KstR2 is a helix-turn-helix transcriptional repressor, here from bacteria of the family Micrococcaceae. The site in question takes in its N-terminal tail, the helix that follows, and a second helical stretch with its adjoining loop.

The target sequence is: MAIRGSYAKGIAKRAEILDVALEVFATEGYRGTSLRKVASLCNLSLAGVMHYFESKEDLLVQILRRRDDANTIAGTTEEQEDAFAAALGRGPSEPGLVALYVTMAAAAANPEHPAAAYFQERNAKLMELSVDSYYKDKHQPGAEELDYFRAMARVILAAADGLQLRWLVDPSVDVAGDIKLLTKATRESMSLKLKQWAPASE

The binder is a nanobody, numbered sequentially rather than by an antibody scheme, and it starts as: EVQLVESGGGLVQPGRSLTLSCAASGFTFGLYAMGWYRQAPGKQRELVAAIDSDYKVYADSVKGRFTISRDNAKNSIYLQMNSLRPEDTALYYCARISRRLSDDDDVWGQGTQVTVSS

Co-folded model of the target and the binder:
């Protein structure tokens, strides 16, 4: 039985901190006391927690990355896309994480903030999933068709962010239902456009 | 059942490169830190690299030469090994890293052999 080295102890403790933070933020939200509670539950000072992260801002972004990792499954691109859509519907049961997500989305406008890289990467992954899922077992699109699809997918991604913000102000907003409606409308629009782009009879 | 299956080992000349892969199954992959360990004959198993989300750590002996990465959609981690040296010769193991202080609850693959010799 090998003795765990200092590198392995460090990564294990960091993972514990993020697991505890995910649970605390899901129930209590992002507040001044939330990080102190995370530290207490990990048997660390706040400074001890911060040892594992570049900054407080980095820690907050890493909580969101942990959430995304928990929502990612191995499988087909349709199954992966469905898993992320299902996670959107769980937002009302995790209001603190919705609030953190929205706060970090606004922070991403500053290119020096850690949220900028996170949202760029996340949006690129979700776009790739959408393209791969839609075009599985379909005719490969030309550049104009693909550009149109990506614009529609981008609108859906932006709407999901905006609807989560609106939900924080007005909890009667049905984020998942409204996104489902928009997705259906964009699929219908895509069907009409495909008739206009149909390749010459082969 | 938790399974970790390594691949990509082989015999290479010094200075060359190899990429190791590990396919995981039987658990929620994205929730665990993962790592590469190695064990040379007569030595204790040692951590080479570990990854949790986008956070990576490396042993000093491989820093700058090896790169760990992961793809949660494929339940896989990778080790890109560049500028290989004879002292990198070892059996390389994929591991799921427990959050405990000891490695008693770590889960290990069967290993893939890397041999670096002229």
């Amino acid at each position: 039985m090998a003795i765990r080295g200092s590198y392995a102890k460090g990564i294990a403790k960091r993972a514990e901190i993020l697991d505890v933070a995910l649970e605390v933020f899901a129930t209590e939200g992002y507040r001044g006391t939330s990080l102190r509670k995370v530290a207490s539950l990990c048997n660390l000072s706040l400074a001890g927690v911060m040892h594992y992260f570049e900054s407080k801002e980095d820690l907050l972004v890493q909580i969101l990355r942990r959430r995304d990792d928990a929502n990612t499954i191995a499988g087909t691109t349709e199954e992966q896309e469905d898993a992320f859509a299902a996670a959107l519907g769980r937002g009302p049961s995790e209001p603190g994480l919705v609030a953190l997500y929205v706060t970090m989305a606004a922070a991403a406008a500053n290119p020096e903030h850690p949220a900028a890289a996170y949202f760029q990467e996340r949006n690129a992954k979700l776009m790739e999933l959408s393209v791969d899922s839609y075009y599985k077992d379909k005719h490969q699109p030309g550049a104009e068709e693909l550009d149109y699809f990506r614009a529609m997918a981008r609108v859906i991604l932006a709407a999901a962010d905006g609807l989560q913000l609106r939900w924080l102000v007005d909890p009667s907003v049905d984020v998942a239902g409204d996104i489902k409606l928009l997705t259906k409308a964009t699929r219908e629009s895509m069907s009409l456009k495909l008739k206009q782009w149909a390749p010459a009879s082969e | 059942e938790v399974q970790l299956v390594e691949s990509g080992g082989g015999l290479v000349q010094p200075g060359r490169s190899l990429t190791l892969s590990c396919a995981a199954s039987g658990f929620t992959f994205g929730l665990y830190a993962m790592g590469w360990y190695r064990q040379a004959p007569g030595k204790q198993r040692e951590l080479v690299a570990a990854i949790d989300s986008d956070y990576k750590v490396y042993a000093d002996s491989v820093k700058g030469r090896f790169t760990i990465s992961r793809d949660n959609a494929k339940n896989s981690i990778y080790l890109q090994m560049n500028s290989l040296r004879p002292e990198d010769t070892a059996l390389y193991y994929c591991a799921r890293i427990s959050r405990r202080l000891s490695d008693d609850d770590d889960v290990w693959g069967q290993g893939t052999q890397v041999t670096v010799s002229s």

Every structure and outcome below is a computed prediction, with no assay behind it. Each round makes one or two replacements in the incumbent, the best design so far.

Round 1 tries Y to D at position 55 in CDR2, where the tyrosine rests against the target's I11 and R14. Computed binding goes down sharply. The variant cannot be placed reliably, but a charge near the arginine seems a poor substitute for the ring's broad surface.

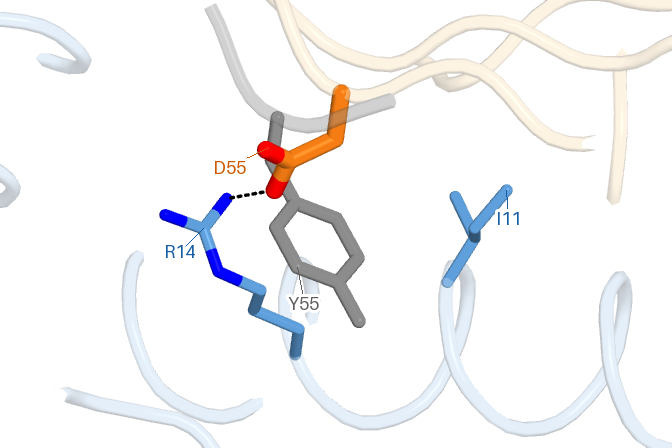
Y to D at position 55 beside target I11 and R14, with the old side chain gray, the new one orange and target residues blue. Throughout, dashed lines are the polar contacts of just the one model drawn; the text follows the consensus of the predictions, so the two can differ.

Round 2 pairs D to F at position 52 with D to P at position 54. In CDR2, D52 touches target I11 and forms a salt bridge with R66, while D54 bridges to target R65 and hydrogen-bonds to Q62. The pair ranks far worse, leaving no dependable structure. Removing two acids that face arginines is a plausible cause, though proline could also distort the loop.

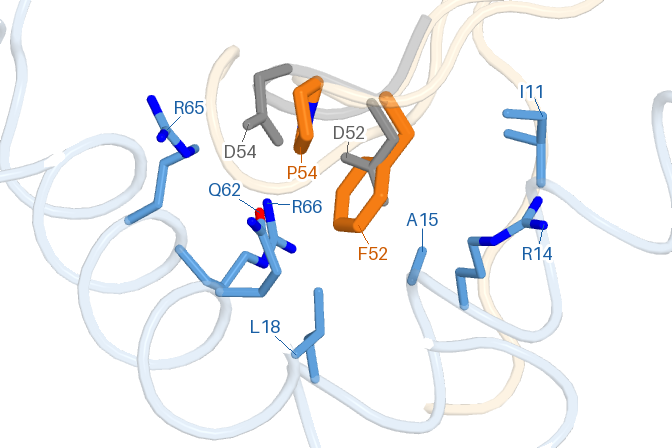
D to F at position 52 and D to P at position 54, with target residues including I11, Q62, R65 and R66.

Round 3 combines Y to L at position 58, which grazes target Y7, with S to W at position 98, a CDR3 residue making a backbone hydrogen bond to target R4. The modelled interaction gets weaker. The binding geometry is uncertain, and neither replacement can be singled out.

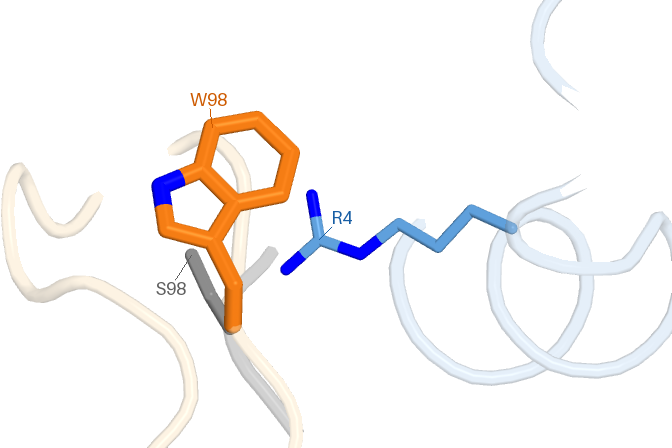
S to W at position 98, beside target R4.

Round 4 makes L to P at position 101 in CDR3, where the leucine only brushes target R4 and K9. This is predicted to be beneficial, and the variant becomes the incumbent. Binder P101 makes a backbone hydrogen bond to target R4, and binder S98 gains another hydrogen bond to that arginine. Proline may stiffen the loop in a shape that suits it.

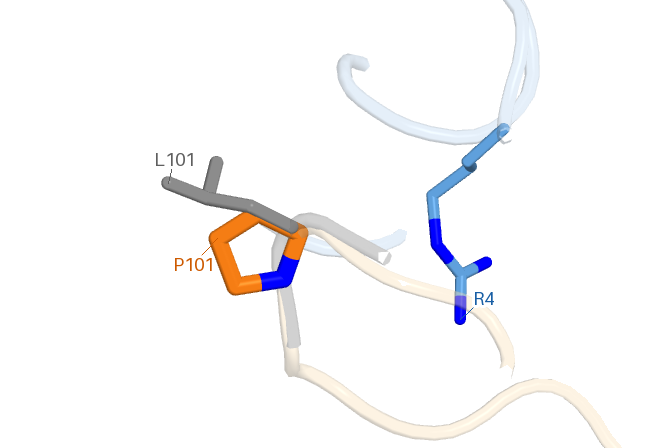
L to P at position 101, beside target R4.

Round 5 brings S to W at position 102 and D to W at position 106. Both CDR3 residues hold target R4, the serine through a backbone hydrogen bond and the aspartate through a salt bridge. The result is far inferior by the score. No trustworthy arrangement emerges, but trading an acid and a small residue for two bulky rings probably spoils the arginine's surroundings.

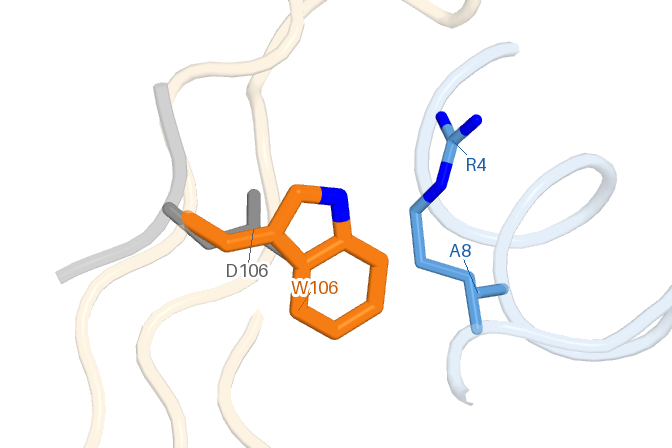
D to W at position 106, with target R4 and A8.

Round 6 moves to CDR1 with L to S at position 31, whose leucine leans on target A70. The replacement is predicted to be neutral and is not kept. The serine makes a backbone hydrogen bond to target R66, and binder A73 gains one with target G75, while binder S98 loses its added bond to R4. These shifts may roughly cancel.

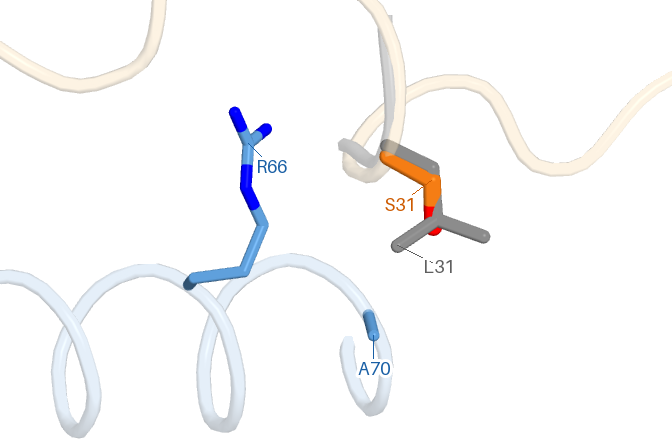
L to S at position 31, with target R66 and A70.

Round 7 tests I to S at position 97 and R to N at position 100, both in CDR3. The isoleucine lies against target I11, and the arginine has a backbone hydrogen bond to target R4. Computed binding falls steeply, with no clear placement. Lost hydrophobic contact is a reasonable suspect, though the pair does not isolate it.

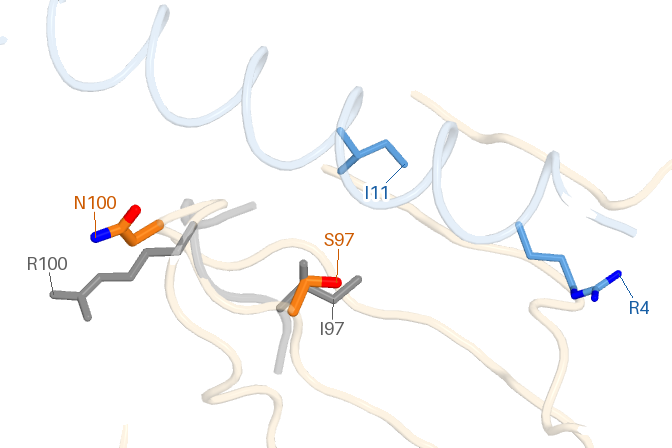
I to S at position 97 and R to N at position 100, with target R4 and I11.

Round 8 is S to Y at position 53, a CDR2 serine hydrogen-bonded to target D69. It is predicted to be strongly deleterious. The new contacts are uncertain, but tyrosine may simply be too large for this spot.

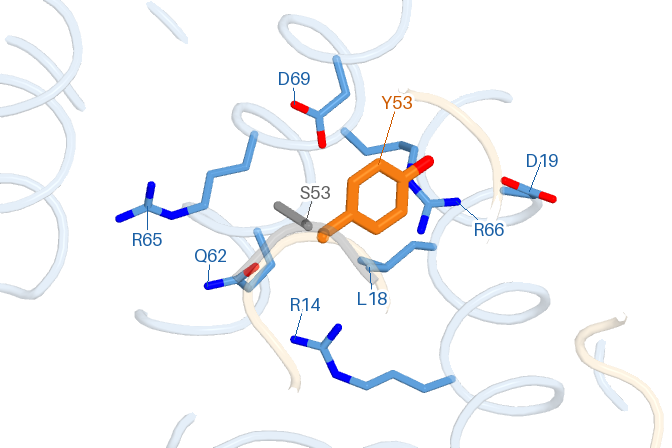
S to Y at position 53, overlaid on the earlier design's pose among target residues including R14, Q62, R65 and D69.

Round 9 tries D to L at position 103, where CDR3 meets A2 of the target's tail. The variant ranks far worse and has no reliable pose. That one contact hardly explains so large a drop, although an acid may suit the positive charge of target R4 nearby.

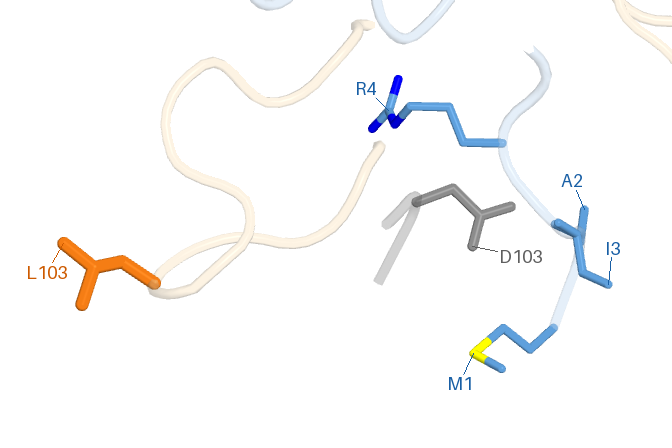
D to L at position 103, overlaid on the earlier design's pose beside target M1, A2, I3 and R4.

Round 10 revisits the ring against target I11 and R14, with Y to E at position 55. The modelled interaction gets much weaker, and its geometry is unresolved. A longer acid evidently cannot stand in for tyrosine either.

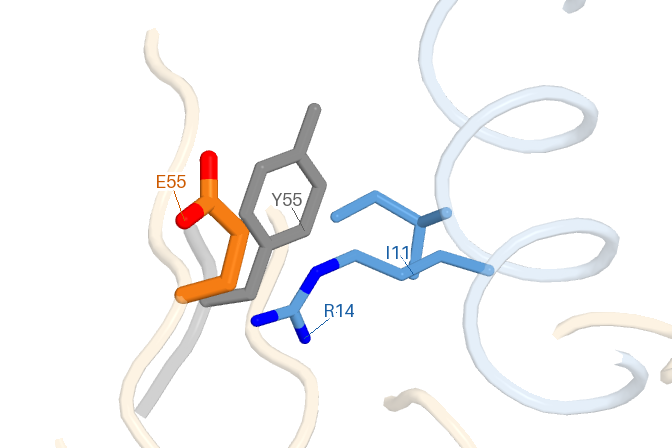
Y to E at position 55, with target I11 and R14.

Round 11 joins G to S at position 30, a CDR1 residue skimming target R66 and D69, with Y to L at position 55, again over target I11 and R14. This design is far inferior by the score and cannot be positioned with confidence. Leucine may lack the ring's shape, or the loop may need glycine's flexibility.

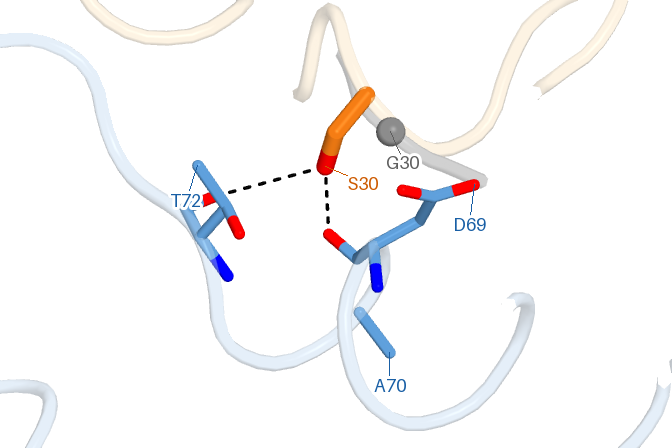
G to S at position 30, with target D69, A70 and T72.

Round 12 makes I to E at position 97 and D to I at position 103, which contact target I11 and A2 respectively. Computed binding goes down. Binder E97 forms a salt bridge with target R4, while I103 finds no lasting partner. Elsewhere, binder Q44 reaches target I3, and binder D52 reaches target R14 and A15. However, binder A33, S98 and R99 each lose a contact, with target I11, R4 and A15 in turn. The gains apparently do not cover the losses.

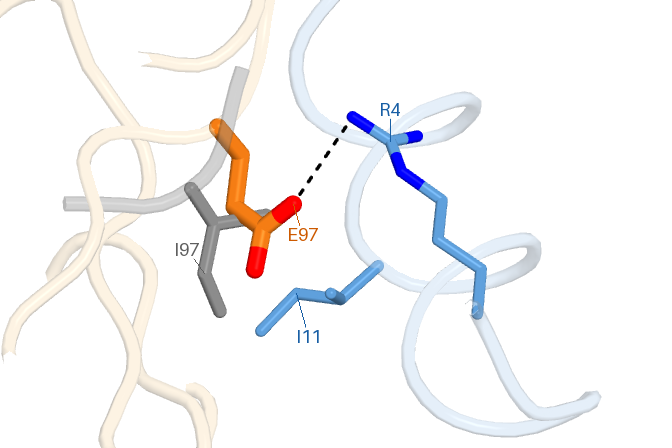
I to E at position 97, with target R4 and I11.

Round 13 takes I to E at position 97 alone, replacing the same neighbor of target I11. It ranks far worse than the incumbent, with no convincing pose. This supports a need for a nonpolar side chain here. The contacts do not explain why the preceding pair suffers less.

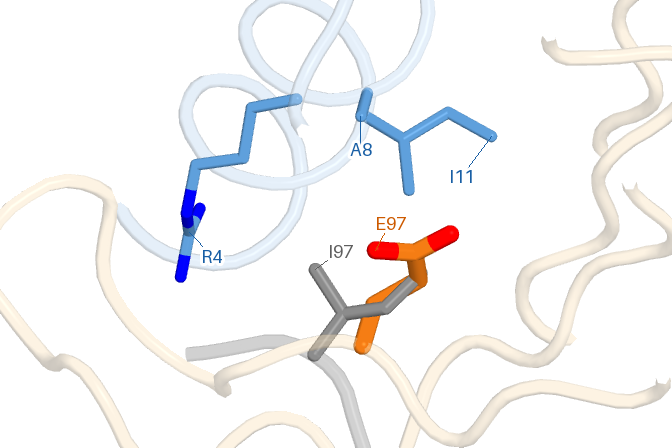
I to E at position 97, with target R4, A8 and I11.

Round 14 is R to S at position 100, which has a backbone hydrogen bond to target R4. Computed binding goes up, giving a new incumbent. The bond persists, as a main-chain interaction can when the side chain changes, so the contacts offer no explanation. Removing a positive charge near the target's arginine might help.

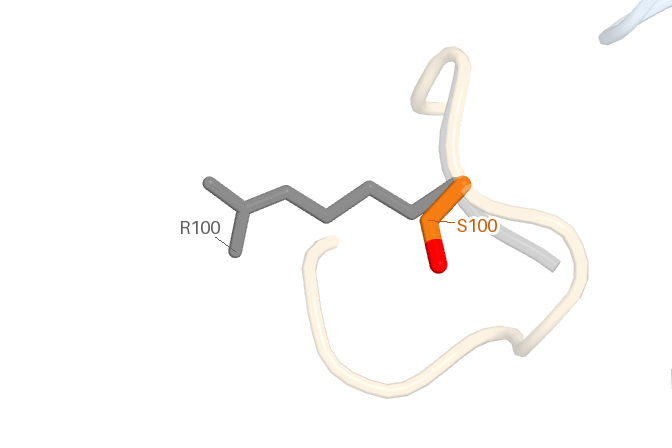
R to S at position 100, with no target residue close enough to be drawn.

Round 15 couples S to T at position 53, the partner of target D69, with A to V at position 59, a CDR2 residue lightly touching target Y7. The modelled interaction gets stronger, and both replacements are kept. T53 now hydrogen-bonds to target R14 and Q62 and nestles against R65. V59 presses on target Y7, and binder D52 gains a backbone hydrogen bond to target R14. Slightly larger, branched side chains may fill these spaces better, though their separate contributions are unknown.

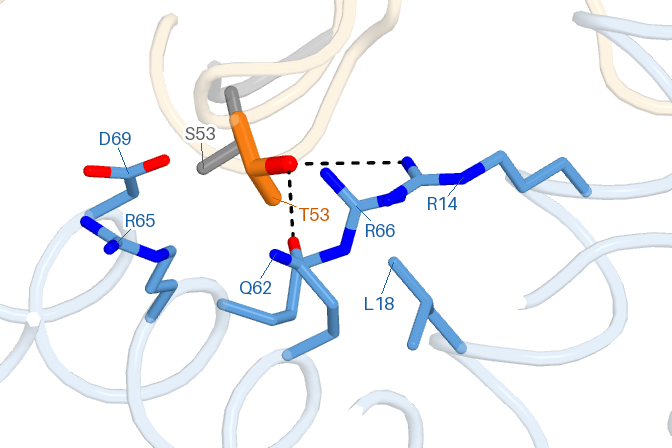
S to T at position 53, with target residues including R14, Q62, R65 and D69.

Round 16 combines L to S at position 31, next to target A70, with T to G at position 53, which engages target R14, Q62 and R65. The pair is predicted to be deleterious. Both new residues make only glancing contact, and binder D52 loses its backbone bond to R14. Since S31 was neutral in an earlier incumbent, the glycine is the likelier cause.

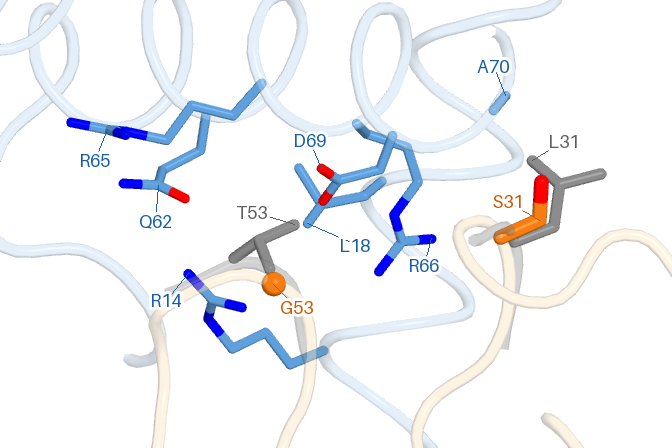
T to G at position 53 and L to S at position 31, with target residues including R14, Q62, R65 and A70.

Round 17 tries S to D at position 102, another backbone partner of target R4. It ranks worse. The aspartate makes no consistent contact, binder S98 loses its bonds to R4, and binder R99 leaves target A15. New contacts, from binder R45 to target A2 and from binder P101 to target A12 and K13, suggest that the loop shifts instead of forming a salt bridge.

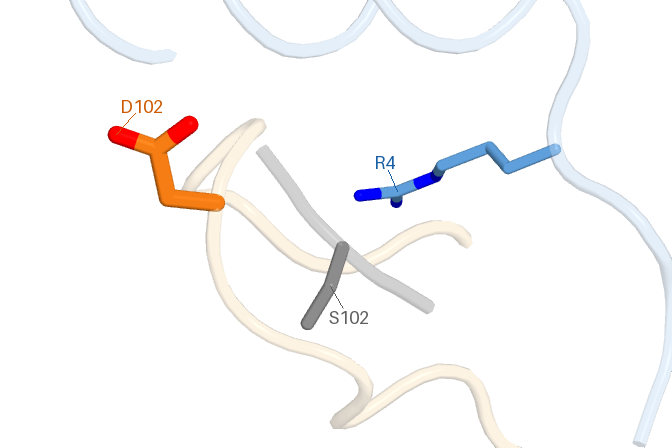
S to D at position 102, beside target R4.

The best design overall is the incumbent from round 15, carrying S to T at position 53, A to V at position 59, R to S at position 100 and L to P at position 101. It ranks far better than the start, and its interface is predicted with confidence.

Its sequence is: EVQLVESGGGLVQPGRSLTLSCAASGFTFGLYAMGWYRQAPGKQRELVAAIDTDYKVYVDSVKGRFTISRDNAKNSIYLQMNSLRPEDTALYYCARISRSPSDDDDVWGQGTQVTVSS

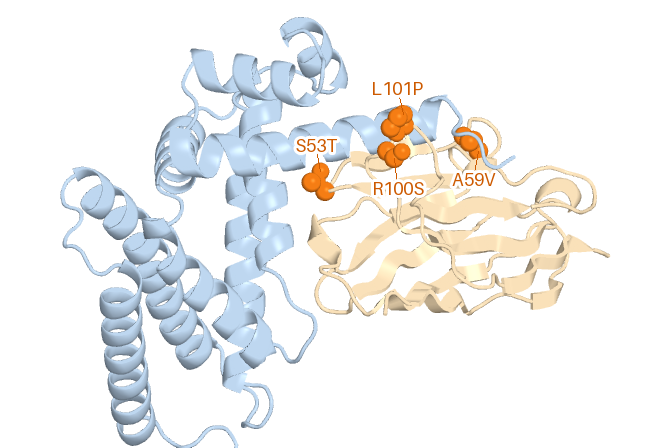
The whole final complex, with the target pale blue, the binder pale orange and side chains that differ from the start as orange spheres.

The predictions favor a binder that covers target I11 with nonpolar surface, from A33, A50, an aromatic Y55 and an aliphatic I97. They favor keeping acids at binder positions 52, 54 and 106, opposite target R66, R65 and R4, and retaining D103 by the tail. Threonine at 53 and valine at 59 do well together, one hydrogen-bonding to both helices and the other meeting target Y7. Around target R4, CDR3 shape appears to matter, with serines at 98, 100 and 102 and proline at 101 forming the preferred combination, while position 31 in CDR1 looks more tolerant.

The predictions argue against acids at binder positions 55, 97 and 102, a bulky ring at 53 and leucine at 103. Less directly, they discourage glycine at 53 and tryptophans around target R4. Although this site is rich in arginines, adding negative charge does not improve computed binding where it displaces a snug nonpolar contact or disturbs the loop's hydrogen bonds.